User: The target is a bacterial cyclase, and the binder is a nanobody, each numbered sequentially along its chain.

Target: MPVMMVKHKVADFKQWKEVFDSMNETRRGYGWTAHEVYQDAGDPNTVTIVNHMKDIQRAKEYGTSDVLRSGMAKAGVVSAPEILFLNDAEFKEY

Starting binder: EVQLVESGGGLVQAGGSLRLSCVASGITLEGYALAWYRQPPGNERDWVATIYEEKKYYADSVKGRFTVSRDNAKNTLYLQMNSLEPEDTATYYCWDLFEDIWGQGTLVTVSS

The predicted pose of the binder on its target:
């Protein structure tokens, strides 16, 4: 199952999260199935998001699009995003 | 070709004011997210302020002292810096989120 992992700084996490959440229906319309949101342990305004999607090629097309950049700008992203496109290799519970 | 060119840097006394400009070409500022960064001597670049549409964001260290703005007719981003402190000494860069493009910077020196 492919994921798009994004890391960037935001101006304010609470304000970023409000805008991020307001776009849940939009994300569903683009084929996103789930997301996970993490804050850096030392800086709550450095955010890592793991986005789950069925199609890694569509994820790559979206990840380089102006649509994504506009959403980031509206949400107050203030650094260049680190974007990774990953396939799962292993998930294991202990 | 997208270019960002900063200007307005110089030497200023602590407590003074300075206005920086960033002229863009190859893009229209309207619709882009533009930021000011600064690099103190011997340090990494630090985010200062961002403007997108009517939204403005500031780093805690400059809130209440700096104001970011733009003039779409002149395709220019501004940074008004008031109540300058020696710690504001840095090379100031403008940066574009969409193209990930930097200007060449303008030096601001704040003397005590």
């Amino acid at each position: 199952m492919p994921v798009m992992m994004v890391k960037h700084k935001v101006a304010d996490f609470k304000q970023w999260k409000e805008v991020f959440d307001s776009m849940n229906e939009t994300r569903r319309g683009y084929g996103w199935t789930a997301h996970e949101v993490y804050q850096d342990a030392g800086d709550p305004n450095t955010v890592t998001i793991v986005n789950h999607m069925k199609d890694i090629q569509r994820a790559k097309e979206y990840g380089t699009s102006d649509v994504l950049r506009s959403g980031m700008a509206k949400a107050g992203v203030v650094s260049a995003p680190e974007i990774l496109f990953l396939n799962d290799a292993e998930f294991k519970e202990y | 070709e997208v270019q960002l060119v900063e200007s307005g840097g110089g030497l200023v006394q602590a407590g003074g004011s300075l206005r920086l400009s960033c002229v863009a070409s190859g893009i229209t500022l309207e619709g882009y997210a533009l930021a000011w960064y600064r690099q103190p001597p011997g340090n990494e670049r630090d985010w200062v302020a961002t403007i997108y549409e009517e939204k403005k964001y500031y780093a805690d260290s400059v809130k209440g002292r700096f104001t970011v703005s733009r003039d779409n007719a002149k395709n220019t981003l501004y940074l008004q810096m008031n109540s300058l402190e020696p710690e504001d000494t840095a090379t100031y860069y403008c940066w574009d989120l969409f193209e990930d493009i930097w200007g060449q910077g303008t030096l601001v020196t704040v003397s005590s």

Model: All structures and binding changes here are computed predictions, not measurements.

User: The first candidate is Y57T+F98Y. The binder's Y57, in CDR2, touches target A11 and G76, while its F98, in CDR3, lies against target R69, S70 and A73. How does the pair alter the interaction?

Model: The predicted interaction is greatly diminished, so the starting design remains the incumbent. No reliable binding pose emerges, and the effects of the two substitutions cannot be separated.

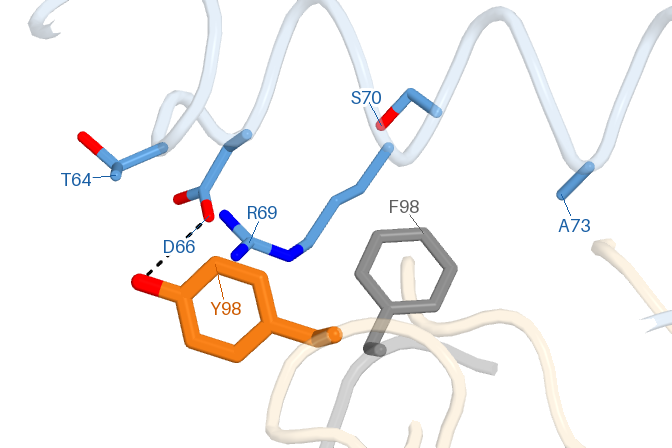
F98Y near target T64, D66, R69, S70 and A73, with the old side chain gray, the new one orange and the target's residues blue. Throughout, dashed lines are the polar contacts of just the one model drawn; the text follows the consensus of the predictions, so the two can differ.

User: Binder Y52, in CDR2, rests on the target's helical residues A73 and K74. Would Y52T tighten or loosen the grip?

Model: Loosen it sharply, by prediction. The binder can no longer be placed with confidence. Threonine is probably too short to cover the helix surface as the ring does.

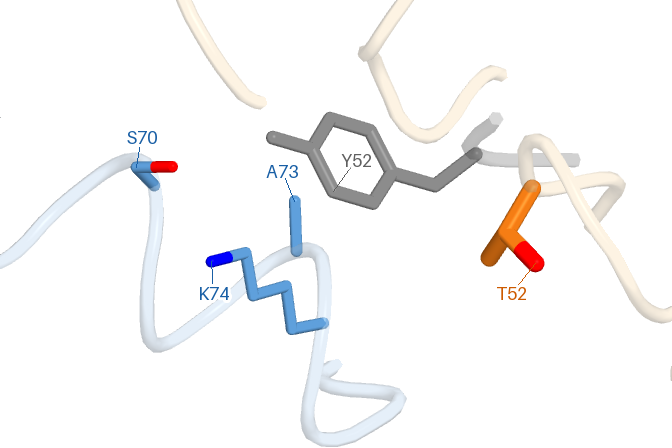
Y52T beside target S70, A73 and K74.

User: Binder A33, in CDR1, touches target A73. Does A33S make the binder bind better?

Model: Yes, predicted binding goes up, and this candidate becomes the incumbent. Serine adds a hydroxyl with little extra bulk, but it touches target A73 just as alanine does, so that contact does not explain the gain.

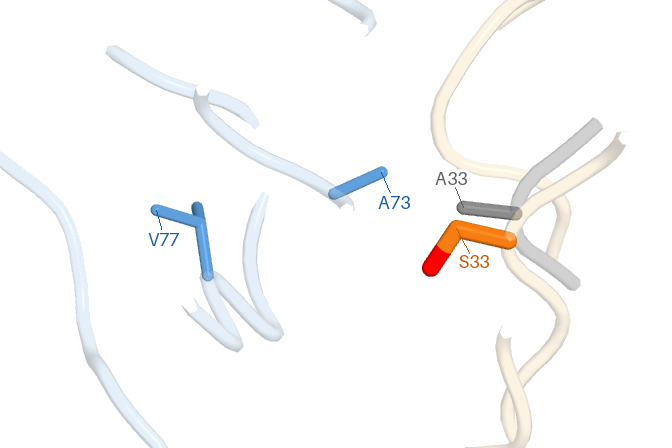
A33S with target A73 and V77.

User: In the incumbent, L97 of CDR3 sits against target M72 and A73. Tell me whether L97H leaves binding better or worse.

Model: Much worse, in the prediction. Histidine contacts target V77 instead of those two helix residues. Its polar ring may be a poor replacement for leucine against this nonpolar patch.

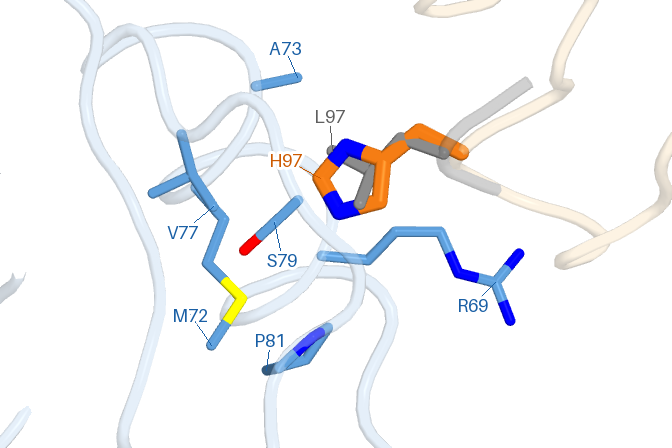
L97H among target R69, M72, A73, V77 and P81.

User: Binder F98 still covers target R69, S70 and A73. State how F98T alters the interaction.

Model: The modelled interaction is severely weakened, with no dependable pose. A small, branched side chain likely cannot replace the broad face that phenylalanine lays along the helix.

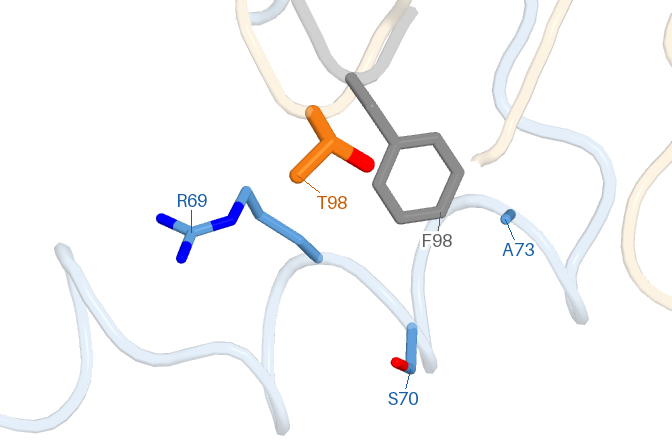
F98T next to target R69, S70 and A73.

User: The binder's new S33 touches target A73. Would S33P tighten or loosen its hold?

Model: It is expected to loosen it, so serine stays. Proline still touches target A73, leaving the loss unexplained by contacts. It restricts the backbone and removes an amide hydrogen, either of which might disturb CDR1.

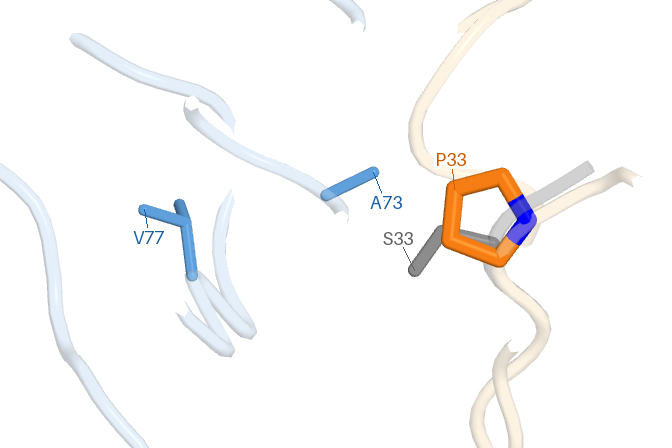
S33P with target A73 and V77.

User: Binder Y52 leans on target A73 and K74, and D100 in CDR3 only grazes target A80. Does Y52N+D100G improve binding?

Model: No, predicted binding is far worse, and no trustworthy pose is found. Losing the ring at 52 could be enough, given Y52T, but glycine may also make CDR3 too flexible. This candidate cannot apportion the loss.

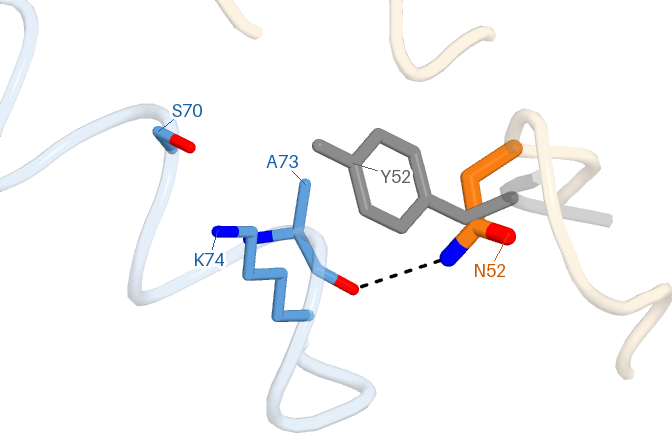
Y52N beside target S70, A73 and K74.

User: Binder T50, in CDR2, touches V78 in a target loop, while binder L97 meets target M72 and A73. Is T50V+L97F better or worse than the incumbent?

Model: Better, by prediction, and both substitutions join A33S in the incumbent. V50 keeps the contact with target V78, and F97 reaches target R69 and P81 as well as M72 and A73. Elsewhere, binder D46 gains a salt bridge with target K9, and binder Y57 a hydrogen bond to the backbone of target K74.

Valine swaps a hydroxyl for a methyl beside a nonpolar residue, and phenylalanine spans the target's helix and the following loop. Either could help, and neither can be credited alone.

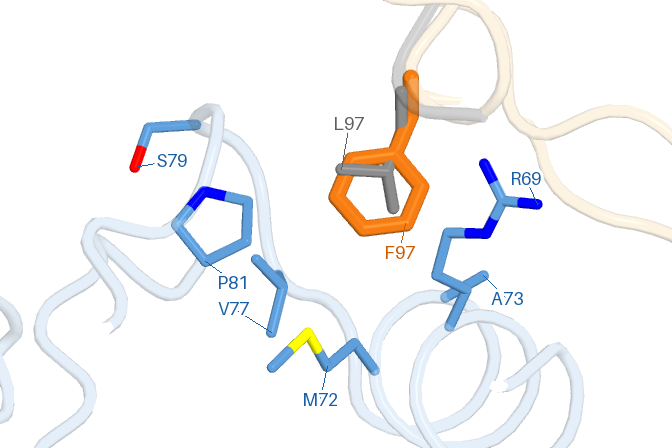
L97F among target R69, M72, A73, V77 and P81.

User: Binder Y52 still rests on target A73 and K74. How does Y52E alter the interaction?

Model: The computed interaction is greatly diminished. Glutamate touches the same residues, so the contacts alone do not show why. A negative charge near a lysine might seem attractive, but this site probably favors a broad surface against the alanine and the lysine's hydrocarbon stem.

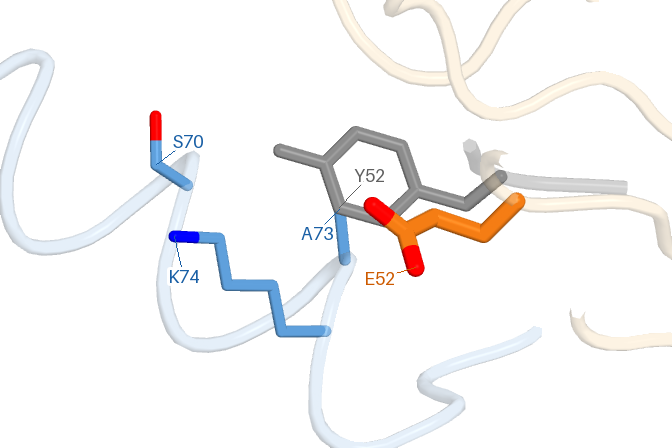
Y52E beside target S70, A73 and K74.

User: Binder W95, in CDR3, lies along the target loop at V78, S79 and A80. Would W95M tighten or loosen the grip?

Model: Loosen it greatly, according to the prediction, which yields no convincing pose. Methionine is hydrophobic but narrow and flexible, and the loop may need the wide, rigid support of tryptophan.

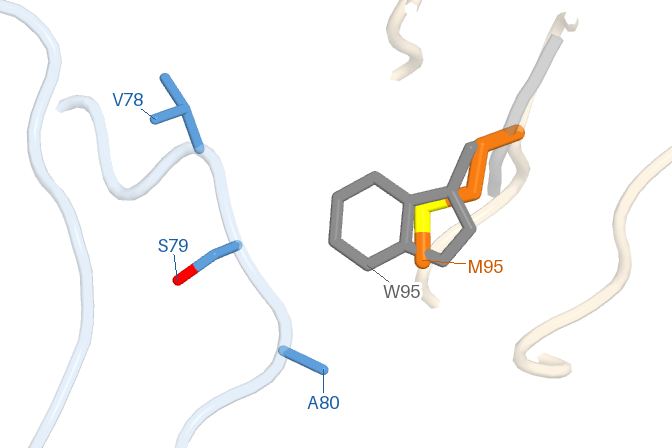
W95M, laid onto the earlier design's pose, with target V78, S79 and A80.

User: Binder Y57 touches target A11 and G76 and hydrogen-bonds to the backbone of target K74. Does Y57W make it bind better?

Model: Yes, modelled binding rises, and the incumbent now carries A33S+T50V+Y57W+L97F. Tryptophan keeps target A11 and G76, trades the backbone bond for packing against K74, and hydrogen-bonds to target Q15. Its larger ring system and NH donor plausibly let it cover more surface while reaching a new polar partner.

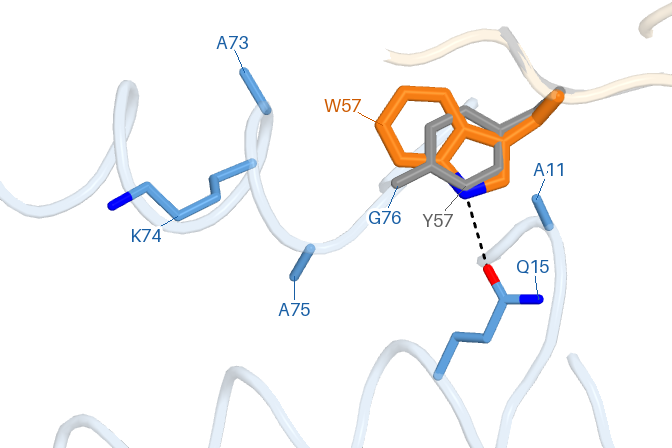
Y57W amid target A11, Q15, K74 and G76.

User: Binder V50 contacts target V78. Tell me whether V50L binds better or worse than the incumbent.

Model: Neither; predicted binding looks about equal, and valine stays. Leucine touches target G76 as well as V78. Binder K55 exchanges its hydrogen bond to the target's K74 backbone for one to Q15, while binder D46 and W47 lose their contacts with target K9. The gains and losses may roughly cancel.

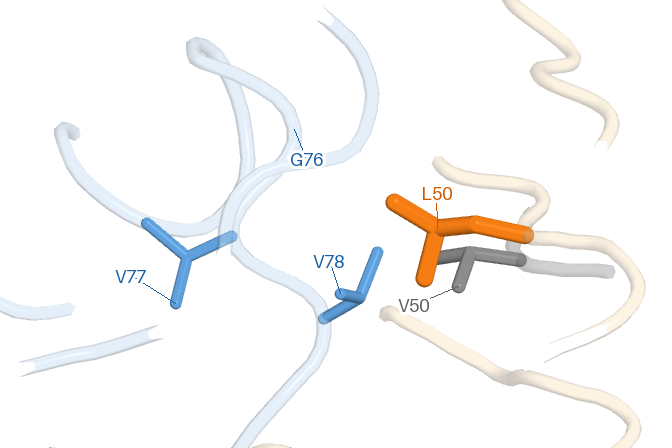
V50L facing target G76, V77 and V78.

User: Binder W95 supports target V78, S79 and A80. State how W95F changes the interaction.

Model: The predicted interaction is diminished. Phenylalanine makes no consistent target contact. Binder F97 moves from target M72 and A73 toward V78 and S79, and binder W57 loses its bond to target Q15. The smaller ring may leave a gap that F97 fills at the expense of its hold on the helix.

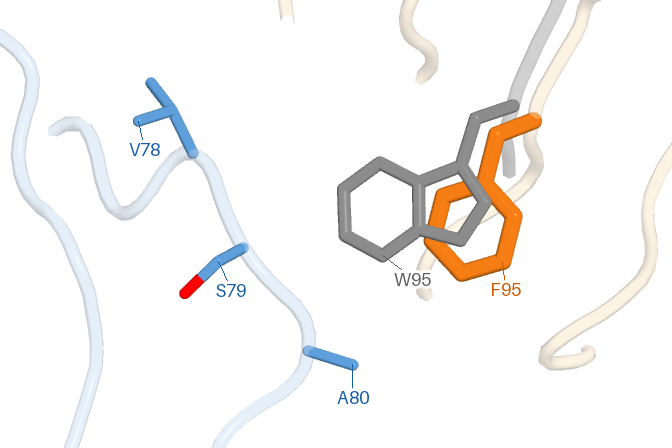
W95F with target V78, S79 and A80.

User: Binder F97 now nestles among target R69, M72, A73, V77 and P81. Would F97N tighten or loosen the grip?

Model: Loosen it, as modelled. Asparagine hydrogen-bonds to the backbone of target V77 and touches V78. Binder F98 picks up target M72 and V77, and binder E99 forms a salt bridge with target R69. However, binder W57 loses its bond to target Q15, and binder W95 its contact with target V78. The new contacts apparently do not make up for the lost ring and these disruptions.

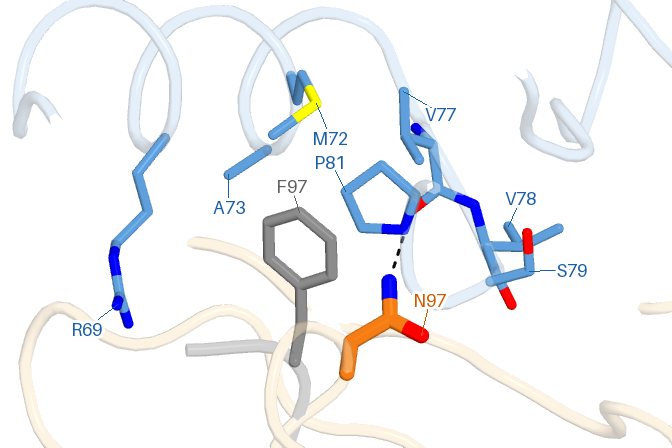
F97N among target R69, M72, A73, V77, V78 and P81.

User: Binder Y52 covers target A73 and K74, while binder D100 just brushes target A80. Does Y52Q+D100E improve binding?

Model: No, it is predicted to bind far worse. E100 forms a salt bridge with target R69, but Q52 retains only target A73. Binder W57 also loses its packing on target K74 while gaining A75, and binder S33 regains a contact with target A73 that the incumbent lacks. Uncovering target K74 is a plausible cause, though neither substitution is tested alone.

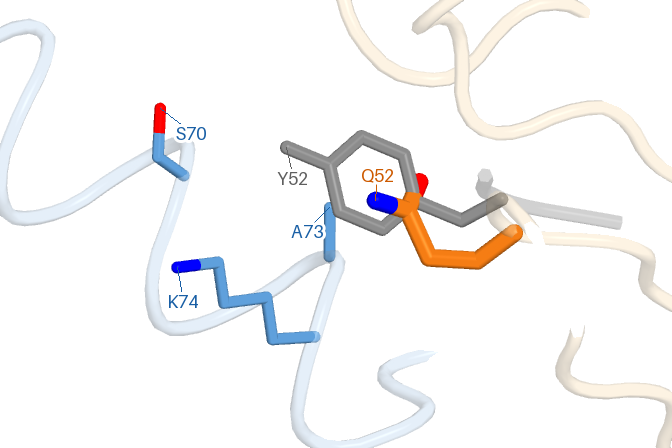
Y52Q beside target S70, A73 and K74.

User: Binder V50 sits against target V78. Does V50F leave binding better or worse than the incumbent's?

Model: Far worse, by prediction. Phenylalanine touches target G76 and V78, and binder K55 loses its bond to the backbone of target K74. Leucine does the same without a penalty, so those changes cannot explain the drop. A rigid ring may simply be too bulky here.

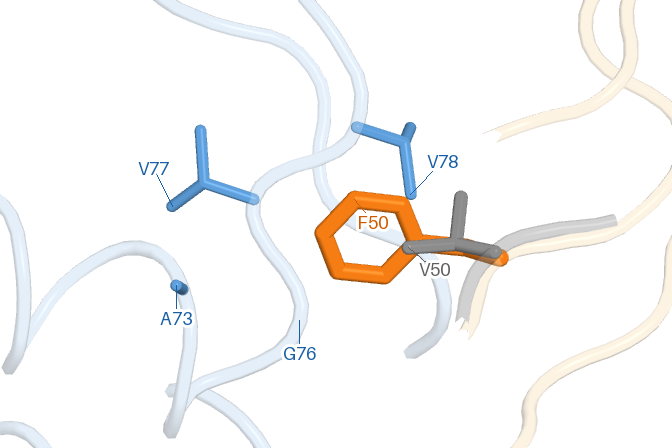
V50F facing target A73, G76, V77 and V78.

User: Binder F97 bridges target R69, M72, A73, V77 and P81. How does F97S alter the interaction?

Model: The computed interaction is much weaker. Serine keeps only target A73, touching it and hydrogen-bonding to its backbone, and the binder settles into a different position. Binder Y32 now meets target S70 and A73, and binder S33 forms a backbone-to-backbone hydrogen bond with that alanine. Meanwhile, binder W47 loses target K9, binder Y52 loses target A73, and binder K55 loses its bond to target K74. This suggests that a large nonpolar residue at 97 helps seat the whole binder.

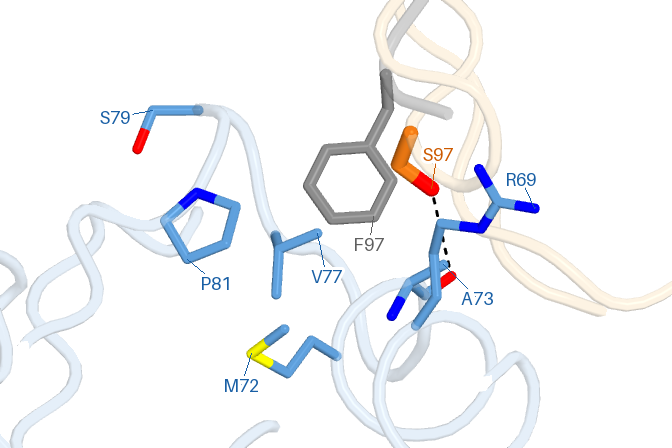
F97S among target R69, M72, A73, V77 and P81.

User: The ring of binder Y52 lies on target A73 and K74. Would Y52F tighten or loosen the grip?

Model: Neither, likely: predicted binding is about the same, so tyrosine stays. Phenylalanine preserves both contacts, which suggests that the ring does the work and the hydroxyl adds little.

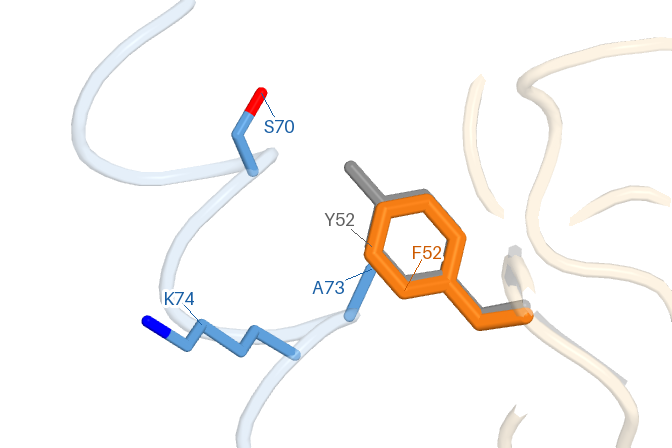
Y52F beside target S70, A73 and K74.

User: At that same contact with target A73 and K74, does Y52M make the binder bind better?

Model: No, it is expected to bind worse. Methionine keeps both contacts, while binder S33 gains target A73 and binder W57 gains target A75. The loss is milder than with polar replacements, so a flexible hydrophobic chain may partly stand in for a flat ring.

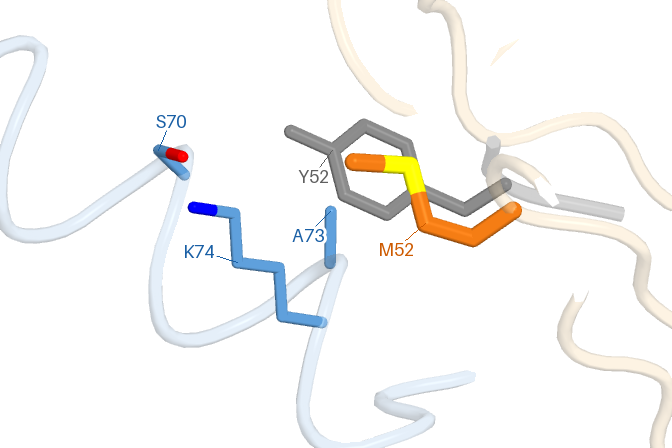
Y52M beside target S70, A73 and K74.

User: Which design is best overall, and what does this target want from a binder?

Model: The best is A33S+T50V+Y57W+L97F, predicted to bind far better than the starting design, with a confidently modelled interface.

Final binder: EVQLVESGGGLVQAGGSLRLSCVASGITLEGYSLAWYRQPPGNERDWVAVIYEEKKWYADSVKGRFTVSRDNAKNTLYLQMNSLEPEDTATYYCWDFFEDIWGQGTLVTVSS

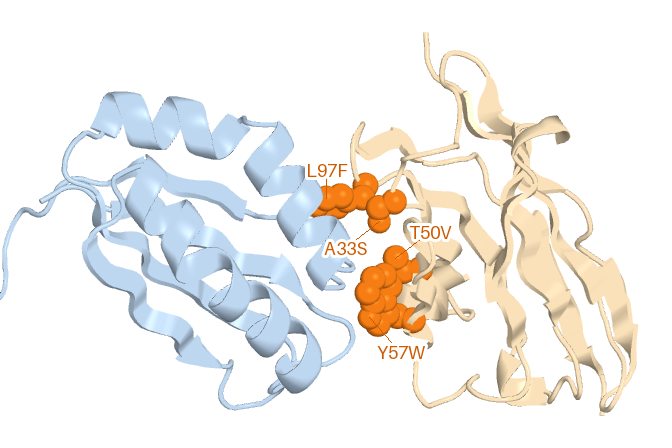
The final complex, with the target pale blue, the binder pale orange and the side chains that differ from the start as orange spheres.

The predictions favor aromatic side chains covering the target's helix around R69 to K74 and the loop that follows through P81. On the binder, that means tyrosine or phenylalanine at 52, tryptophan at 95 along the loop, phenylalanine at 97 between helix and loop, and phenylalanine at 98 on the helix. Tryptophan is preferred at 57, where it also reaches target Q15.

Binder position 50 suits a moderate aliphatic residue, valine or leucine. Serine is favored at 33, although it has no steady target contact in the final design. Around this core, binder Y37 and K55 hydrogen-bond to the target backbone at V78 and K74, binder D46 pairs with target K9, and binder W47 rests on target K9, A11 and V78. No candidate tests those four binder positions.

The predictions argue against small or polar replacements at 52, 97 and 98, smaller side chains at 95, a bulky ring at 50 and proline at 33. They also favor keeping these interface rings even where a candidate without one gains a hydrogen bond or salt bridge.